# Mutating a nanobody against a Xylariales NAD(P)-binding domain-containing protein

Target, an NAD(P)-binding domain-containing protein from Xylariales: MSSANTKKTIAFLGASGGVGLAALSRALAAGHTCIALCRTPSKLTDRFPAAKHPNLTVIQGNAHDASAVARCLLGRERPADTVVSSIGGAFQFSRMTIDDPQVCQKGMAALLEAIAKLRREYYDDGGLTEAQRWRPRIVVVSTCGISKAGRDFPLATLPIYKFMLKVPHVDKVEMERLLVGGAGEKEAYGYTYSIVRPSLLNDDAQPERRIRVGVDDKPPVGYAISRDDTGRWIFENLLDRESKDGYENKIVTITW

Starting nanobody, numbered sequentially rather than by an antibody scheme: QVQLVESGGGSVQAGGSLRLSCAASGTTSRIKVLGWFRQAPGKEREGVAALNPKLDDTYYADSVKGRFTVSLDNAKNTVYLQMNSLKPEDTALYYCAAIFRPIGPSLDPELYDYWGQGTQVTVSA

Folding the sequences together gives this model.
């Protein structure tokens, strides 16, 4: 049974399926205010009817459009405390690539632009004190297989990581670079982050299986984790917790 | 330190149109959201339409969607509510309101900081 926590306002990018949907559904059930950006709102409103989910707002728009992202982050009552970005392309095994090789970096660029725009709105208009300044947390779904601190995937899966996932991994590296590249400037630009690097994602949820966790230069090595278990881990550890969780401005690798 | 003055109300036959205006004065640079509300006799005040002009974001009550349009003339600091296909149920005192906090357009009257005095709209059958 979930314990009652302070309710948050959480924005979701890319949550119509996969990891993002798994996190969104749990945040809704826990009573958090959720705002989701979705190109096709019926994908979410059919699953979460307003009669049963008054805490969900769906904003129509493209996650590569900074203005649409800004509308999602701003919400109807207060700006989002946390934004979960789980944007990704559809991998095409016959072509060994994804349909947009820059989908993740474009999404991150739009998100960072939207945050900067909204922070100017809060700050440049002179209406808010420093204590009232909005400073969101960005939770982003990345991938293992891109660590510079050593190999974070089993050697038996090297062909998958080296040959099948090269294009998606280049995009994820650039996405992470955009997010972390101003790390010494984050307080000046007003966000924190948590980068979640799951192992190979599948759809076989295993709620009784332990999720191994490594921070920064100590990634666990594992073969796979489900999208549902990844979203559940994000919800439990980054969304449904009080302010201090140990993952602020960290890279977190998770696997079975 | 913001004054909101509504105008453009009146009587019209069902199916007709009216355009309400809300002129804002004072520290208008701090206004983030402008909204229209209405209150019929014996009913609670309800949100009709709202606009966050910097984000070009609008939100409408289901009862008026497709019939009403909110817009802003920045040069005149005036927000408009274009009301088409009016019904007798639209009869109410219409209020303009403003939010100074940067949030999306909202139809929740408790979030609004400043209010106009209202303009009457009467739609006869």
């Amino acid at each position: 049974m979930s314990s009652a926590n302070t309710k948050k306002t959480i924005a979701f990018l890319g949550a119509s399926g996969g990891v993002g949907l798994a996190a969104l559904s749990r945040a809704l059930a826990a009573g958090h205010t959720c705002i989701a950006l979705c190109r096709t709102p019926s994908k979410l409103t059919d699953r979460f009817p307003a009669a049963k989910h008054p805490n969900l707002t769906v904003i129509q728009g493209n996650a590569h459009d900074a203005s649409a992202v800004a509308r999602c982050l701003l919400g109807r009552e207060r700006p989002a405390d946390t934004v979960v970005s789980s944007i990704g392309g559809a991998f095409q095994f016959s072509r060994m690539t994804i349909d947009d090789p820059q989908v993740c970096q474009k999404g991150m660029a739009a998100l960072l632009e939207a945050i900067a725009k909204l922070r100017r709105e809060y700050y440049d208009d002179g209406g808010l004190t420093e204590a009232q300044r909005w400073r969101p947390r960005i939770v982003v779904v990345s991938t293992c297989g891109i660590s510079k601190a050593g190999r974070d995937f089993p050697l038996a899966t090297l062909p998958i990581y080296k040959f099948m996932l090269k294009v998606p991994h280049v995009d994820k590296v650039e996405m992470e670079r955009l997010l972390v590249g101003g790390a010494g400037e984050k307080e000046a630009y007003g966000y924190t982050y948590s980068i979640v690097r799951p192992s190979l994602l599948n759809d076989d949820a295993q709620p009784e299986r332990r999720i191994r966790v490594g921070v920064d230069d100590k990634p666990p090595v594992g073969y796979a984790i489900s999208r549902d278990d990844t979203g559940r881990w994000i919800f439990e550890n980054l969304l449904d917790r009080e302010s201090k969780d140990g993952y602020e401005n960290k890279i977190v690798t998770i696997t079975w | 330190q913001v004054q909101l003055v509504e105008s453009g109300g009146g009587s019209v036959q069902a199916g007709g149109s009216l355009r309400l205006s809300c002129a804002a004065s004072g520290t208008t640079s701090r206004i983030k959201v402008l909204g229209w509300f209405r209150q019929a006799p014996g009913k609670e005040r309800e949100g009709v339409a709202a606009l966050n002009p910097k984000l070009d974001d609008t939100y409408y009550a289901d009862s008026v969607k497709g019939r009403f349009t909110v817009s802003l003339d920045n040069a005149k600091n005036t927000v408009y509510l274009q009301m088409n296909s009016l019904k007798p149920e639209d009869t109410a005192l219409y209020y303009c309101a403003a939010i100074f906090r940067p949030i999306g357009p909202s139809l929740d009257p408790e979030l609004y900081d400043y209010w106009g005095q209202g303009t009457q709209v009467t739609v006869s059958a």

All structures and outcomes here came from prediction, and none was measured.

## Step 1: p.Asp57Gln

Introducing p.Asp57Gln into the binder sharply lowered its predicted affinity for the target. In the starting design, Asp57 of CDR2 lay against target Arg71 and formed salt bridges with both Arg71 and Arg76. Glutamine can hydrogen bond, but it has no negative charge to offer two arginines. The variant could not be placed reliably on the target, so lost charge pairing is only an inferred cause. The starting design remained the template, the best design so far and the base for the next mutation.

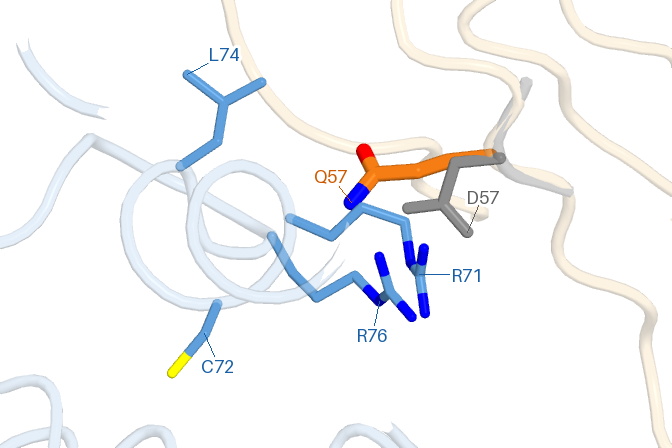
Close-up of p.Asp57Gln laid onto the template's pose near target Arg71 and Arg76, with the old side chain gray, the new one orange and target residues blue. Throughout, dashed lines are the polar contacts of just the one model drawn; the text follows the consensus of the predictions, so the two can differ.

## Step 2: p.Asp56Pro and p.Pro102Leu

Binding-wise, the variant with p.Asp56Pro and p.Pro102Leu was predicted to be improved. In CDR3, Pro102 had touched only target Tyr122, whereas Leu102 reached Leu74, Leu118, Glu121 and Tyr122. In CDR2, Asp56 had no steady contact, and Pro56 just grazed target Arg71.

A longer nonpolar side chain covering a largely hydrophobic patch is an appealing explanation, but neither mutation was tested alone, so the credit cannot be assigned. Both entered the template.

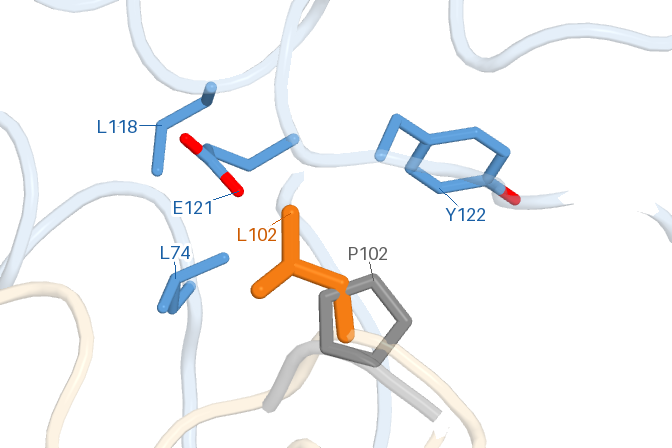
Close-up of p.Pro102Leu with target Leu74, Leu118, Glu121 and Tyr122.

## Step 3: p.Leu55Val

Following p.Leu55Val, the modelled complex with the target was more stable. Leu55 of CDR2 had rested on target Arg71 and Leu74. Val55 sat against Ala70 and Arg71 instead, and its backbone gained a hydrogen bond to target Lys117. The shorter, beta-branched side chain may have let the loop settle closer to the target's helices while preserving nonpolar contact. Val55 was carried forward.

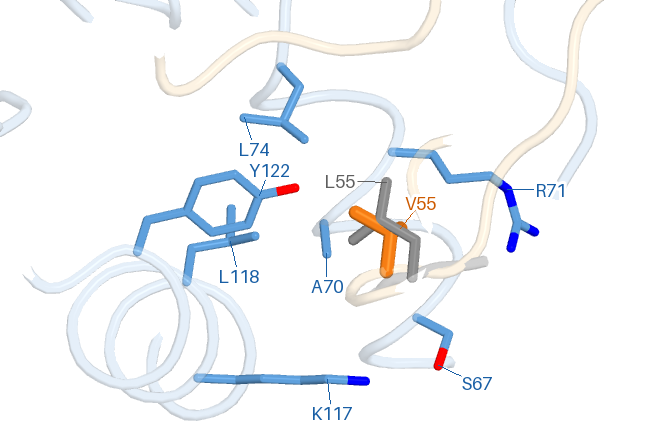
Close-up of p.Leu55Val with target residues including Ala70, Arg71, Leu74 and Lys117.

## Step 4: p.Arg30Ser

Introducing p.Arg30Ser left the binder's predicted affinity about where it was. Arg30 of CDR1 only brushed target Asp125, and serine did the same. An arginine near an aspartate can look valuable, but this marginal contact apparently contributed little in this template. Arg30 was retained.

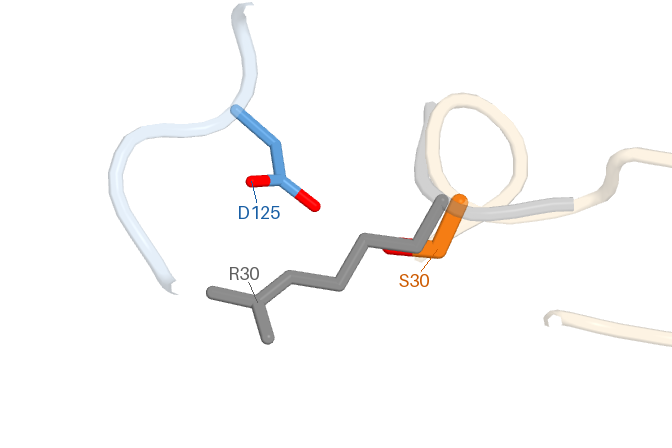
Close-up of p.Arg30Ser with target Asp125.

## Step 5: p.Gly104Lys and p.Asp108Asn

In predicted binding, the variant with p.Gly104Lys and p.Asp108Asn was severely impaired. Gly104 of CDR3 had made a backbone-to-backbone hydrogen bond with target Gly75, while Asp108 sat near the like charge of target Glu77. The variant yielded no trustworthy binding geometry.

Removing a repulsion should be helpful in principle, which casts suspicion on the lysine: glycine permits close approaches and backbone angles that other residues disfavor. The paired mutations could not establish that, however, and both were dropped.

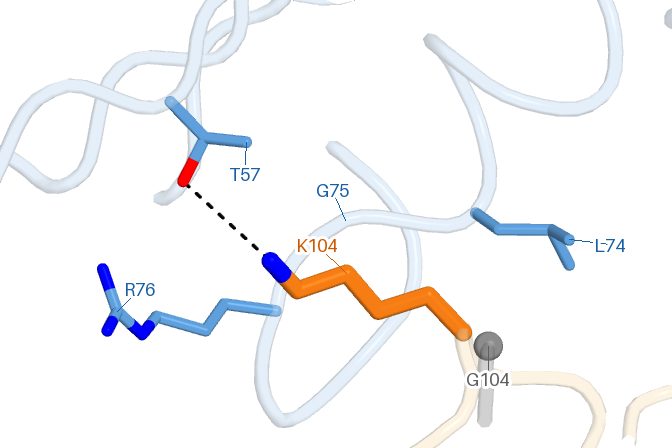
Close-up of p.Gly104Lys with target Thr57, Leu74, Gly75 and Arg76.

## Step 6: p.Ile103Leu

Following p.Ile103Leu, the complex was computed to be about equally stable. Ile103 of CDR3 lay along target Arg76, Glu77 and Arg78. Leucine kept the last two contacts, and elsewhere binder Asp57 regained a salt bridge with target Arg71. This target loop seemed to accept either of the two similarly sized aliphatic side chains. The template kept Ile103.

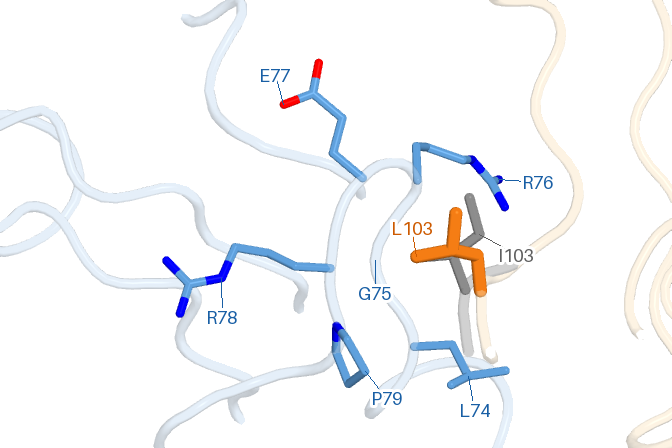
Close-up of p.Ile103Leu beside the target loop from Leu74 to Pro79.

## Step 7: p.Asp57Ser

Putting p.Asp57Ser into the binder greatly reduced its predicted affinity. Ser57 still leaned on target Arg71, but the aspartate's salt bridge with target Arg76 was gone, as was the backbone hydrogen bond from binder Pro105 to that arginine. New contacts of binder Val55 with target Leu74 and binder Leu102 with target Glu121 did not compensate.

Two neutral replacements, one longer and one shorter, had now fared badly, suggesting that the negative charge mattered beside these arginines. Asp57 stayed.

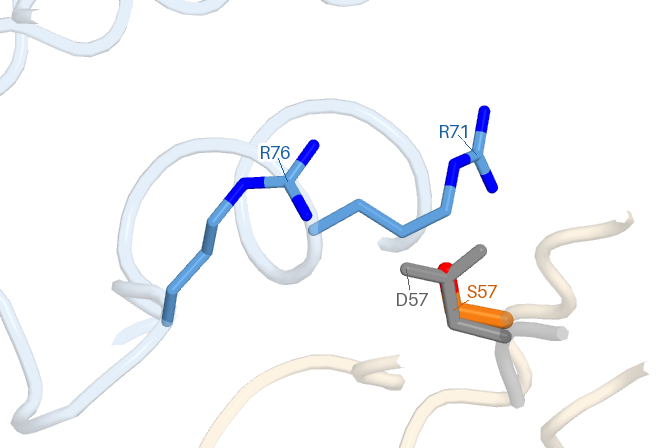
Close-up of p.Asp57Ser with target Arg71 and Arg76.

## Step 8: p.Ser106Leu

Binding-wise, the p.Ser106Leu variant was predicted to be heavily impaired. Ser106 of CDR3 had made only glancing contact with target Arg76, and with leucine there was no dependable pose to inspect. So light a contact does not explain the loss. Perhaps a bulky side chain crowded Arg76 or disturbed the shape of CDR3. The template was unchanged.

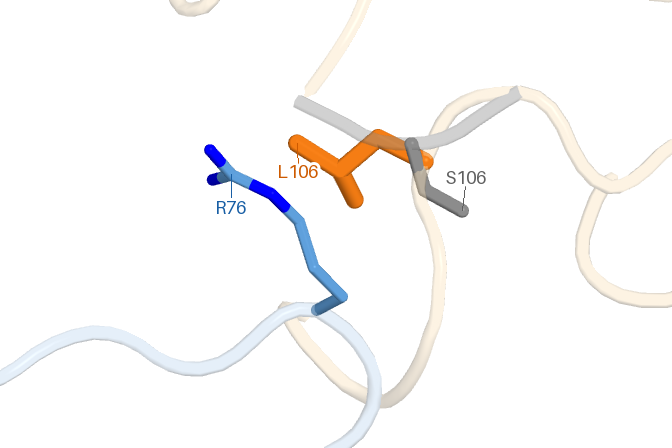
Close-up of p.Ser106Leu laid onto the template's pose, with target Arg76.

## Step 9: p.Ser106Lys and p.Leu111Ala

Following p.Ser106Lys and p.Leu111Ala, the predicted complex was far less stable. In the template's CDR3, Ser106 skimmed target Arg76 and Leu111 rested against target Glu77. The variant's placement was too uncertain to read contacts from.

Lysine would bring bulk and positive charge next to an arginine, and alanine would shorten the reach toward Glu77. Trouble with size at position 106 would fit both leucine and lysine, although the alanine may have contributed here. Neither mutation was kept.

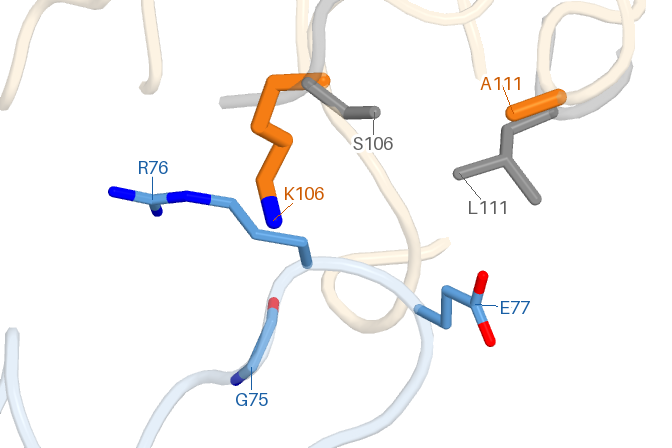
Close-up of p.Ser106Lys and p.Leu111Ala laid onto the template's pose, with target Gly75, Arg76 and Glu77.

## Step 10: p.Pro56Tyr and p.Tyr59Arg

Introducing p.Pro56Tyr and p.Tyr59Arg into CDR2 lowered the computed affinity. Tyr56 merely grazed target Arg71, as proline had, and Arg59 lost the faint contact that Tyr59 had with target Arg76.

The larger changes were indirect. Binder Val55 gained contact with target Leu74 but lost its hydrogen bond to Lys117, and target Arg76 lost both its salt bridge with binder Asp57 and its hydrogen bond with binder Pro105. A looser loop without proline, or added positive charge near Arg76, could have been responsible. Both mutations were discarded.

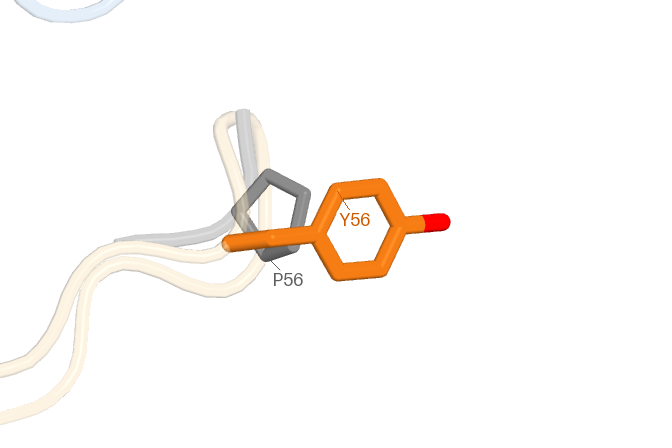
Close-up of p.Pro56Tyr, with no target residue near enough to be drawn.

## Step 11: p.Ile99Thr

In modelled binding, the p.Ile99Thr variant was improved. Neither isoleucine nor threonine at this CDR3 position made steady contact with the target. Elsewhere, the backbone of binder Pro56 gained a hydrogen bond to target Arg71, while binder Asp57 lost its salt bridge with target Arg76.

These contacts do not clearly explain the gain, which may have come from a change in loop conformation. They also suggest that the value of Asp57 went beyond that one salt bridge. Thr99 joined the template.

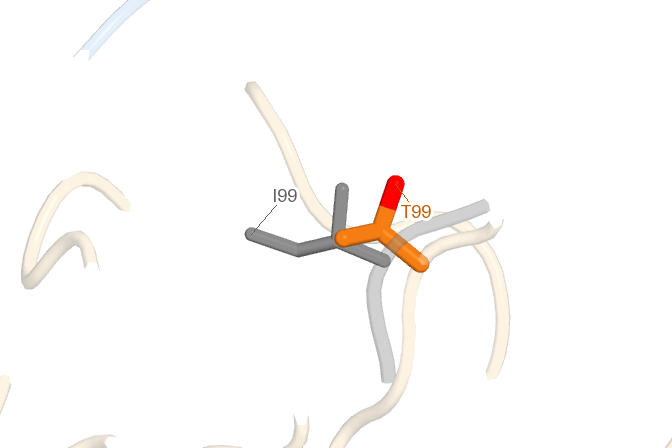
Close-up of p.Ile99Thr, with no target residue within drawing range.

## Step 12: p.Pro105Trp

Following p.Pro105Trp, the modelled complex was much less stable. Pro105 of CDR3 had hydrogen bonded through its backbone to target Arg76, and tryptophan replaced that bond with packing against the same residue. Binder Leu102 picked up target Pro79, but binder Lys32 lost contact with target Glu121, Val55 with target Ala70, and Pro56 lost its hydrogen bond to target Arg71.

Losses across all three CDRs suggest that the large ring, or the missing proline constraint, shifted how the nanobody sat. Pro105 was retained.

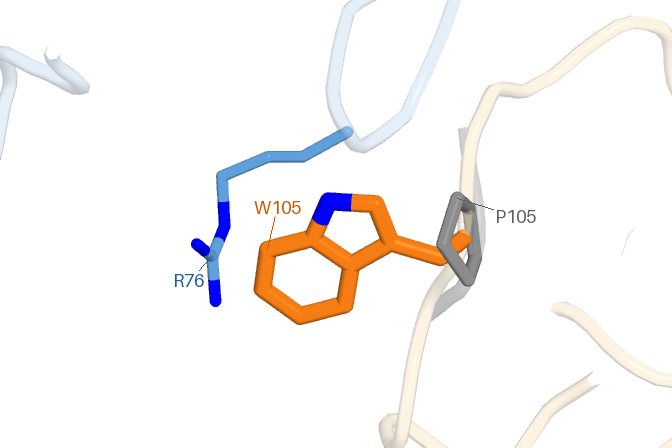
Close-up of p.Pro105Trp with target Arg76.

## Step 13: p.Lys32Tyr

Introducing p.Lys32Tyr raised the binder's predicted affinity. Lys32 of CDR1 had formed salt bridges with target Glu121 and Asp125 in the starting design, but in this template it only lay against Glu121. Tyr32 instead contacted target Leu74 and Tyr122. The backbones of binder Phe100 and Leu102 both gained hydrogen bonds to Tyr122, and Leu102 also reached target Pro79.

In exchange, binder Lys54 lost its packing and salt bridge with target Glu121, and Val55 lost its hydrogen bond to target Lys117. An aromatic ring on the hydrophobic patch, together with better seating of CDR3, plausibly outweighed those polar contacts. Tyr32 was carried forward.

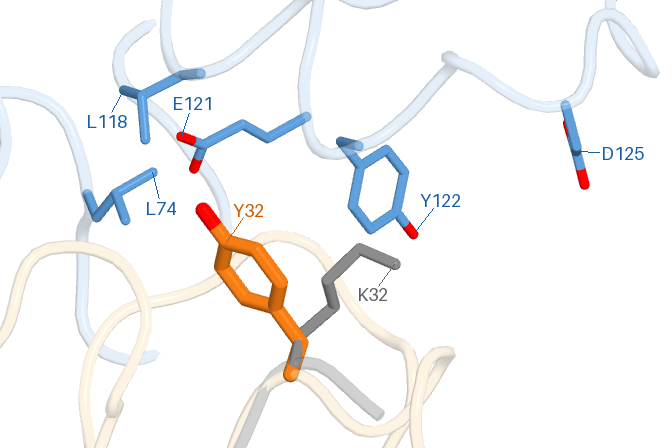
Close-up of p.Lys32Tyr with target Leu74, Leu118, Glu121, Tyr122 and Asp125.

## Step 14: p.Leu111Ile

Binding-wise, the p.Leu111Ile variant was predicted to be essentially unchanged. Isoleucine gave up the contact that Leu111 of CDR3 had with target Glu77, while binder Ile103 gained one with target Arg76. Either the two changes offset each other or the original contact mattered little. The template kept Leu111.

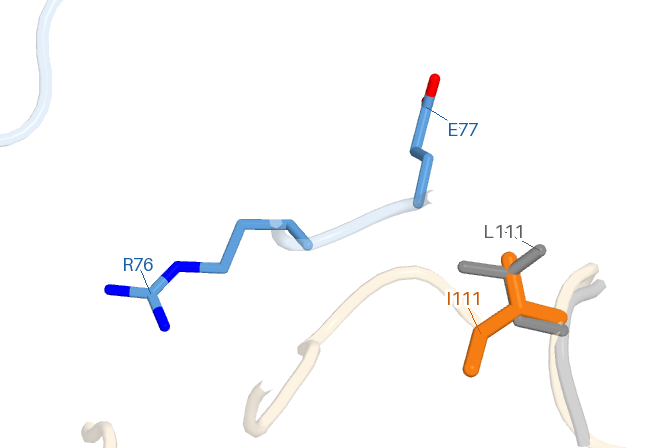
Close-up of p.Leu111Ile with target Arg76 and Glu77.

## The final design and what this target wants

The best design combined p.Lys32Tyr, p.Leu55Val, p.Asp56Pro, p.Ile99Thr and p.Pro102Leu. It was predicted to bind far better than the start, with a confidently modelled interface.

Final sequence: QVQLVESGGGSVQAGGSLRLSCAASGTTSRIYVLGWFRQAPGKEREGVAALNPKVPDTYYADSVKGRFTVSLDNAKNTVYLQMNSLKPEDTALYYCAATFRLIGPSLDPELYDYWGQGTQVTVSA

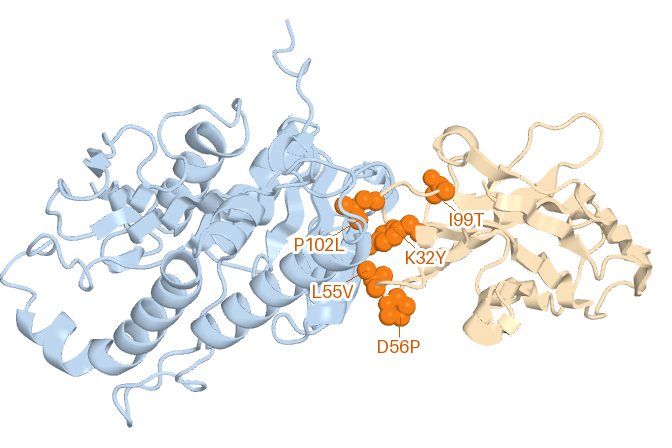
The whole final complex, with the target pale blue, the binder pale orange and side chains that differ from the start as orange spheres.

The predictions favored nonpolar and aromatic coverage of target Leu74 and Tyr122. Binder Tyr32 and Leu102 supplied it, with Leu102 extending to target Pro79 and Trp134, and the CDR3 backbone hydrogen bonding to Tyr122. Around target Ala70 and Arg71, they favored a compact Val55 and a negatively charged Asp57 in the binder, accompanied by Pro56, whose own contribution was never isolated.

Along the target loop from Gly75 to Arg78, the favored binder had an aliphatic residue at 103, followed by Gly104, Pro105 and Ser106, all three making hydrogen bonds that involved backbone atoms. Thr99 helped without steady target contact, while serine at 30 and isoleucine at 111 made little difference.

The changes to avoid, by these predictions, were neutralizing Asp57 and placing bulky side chains at 105 or 106. Lysine at 104, tyrosine at 56 and arginine at 59 also deserve caution, although each was tested only alongside another mutation.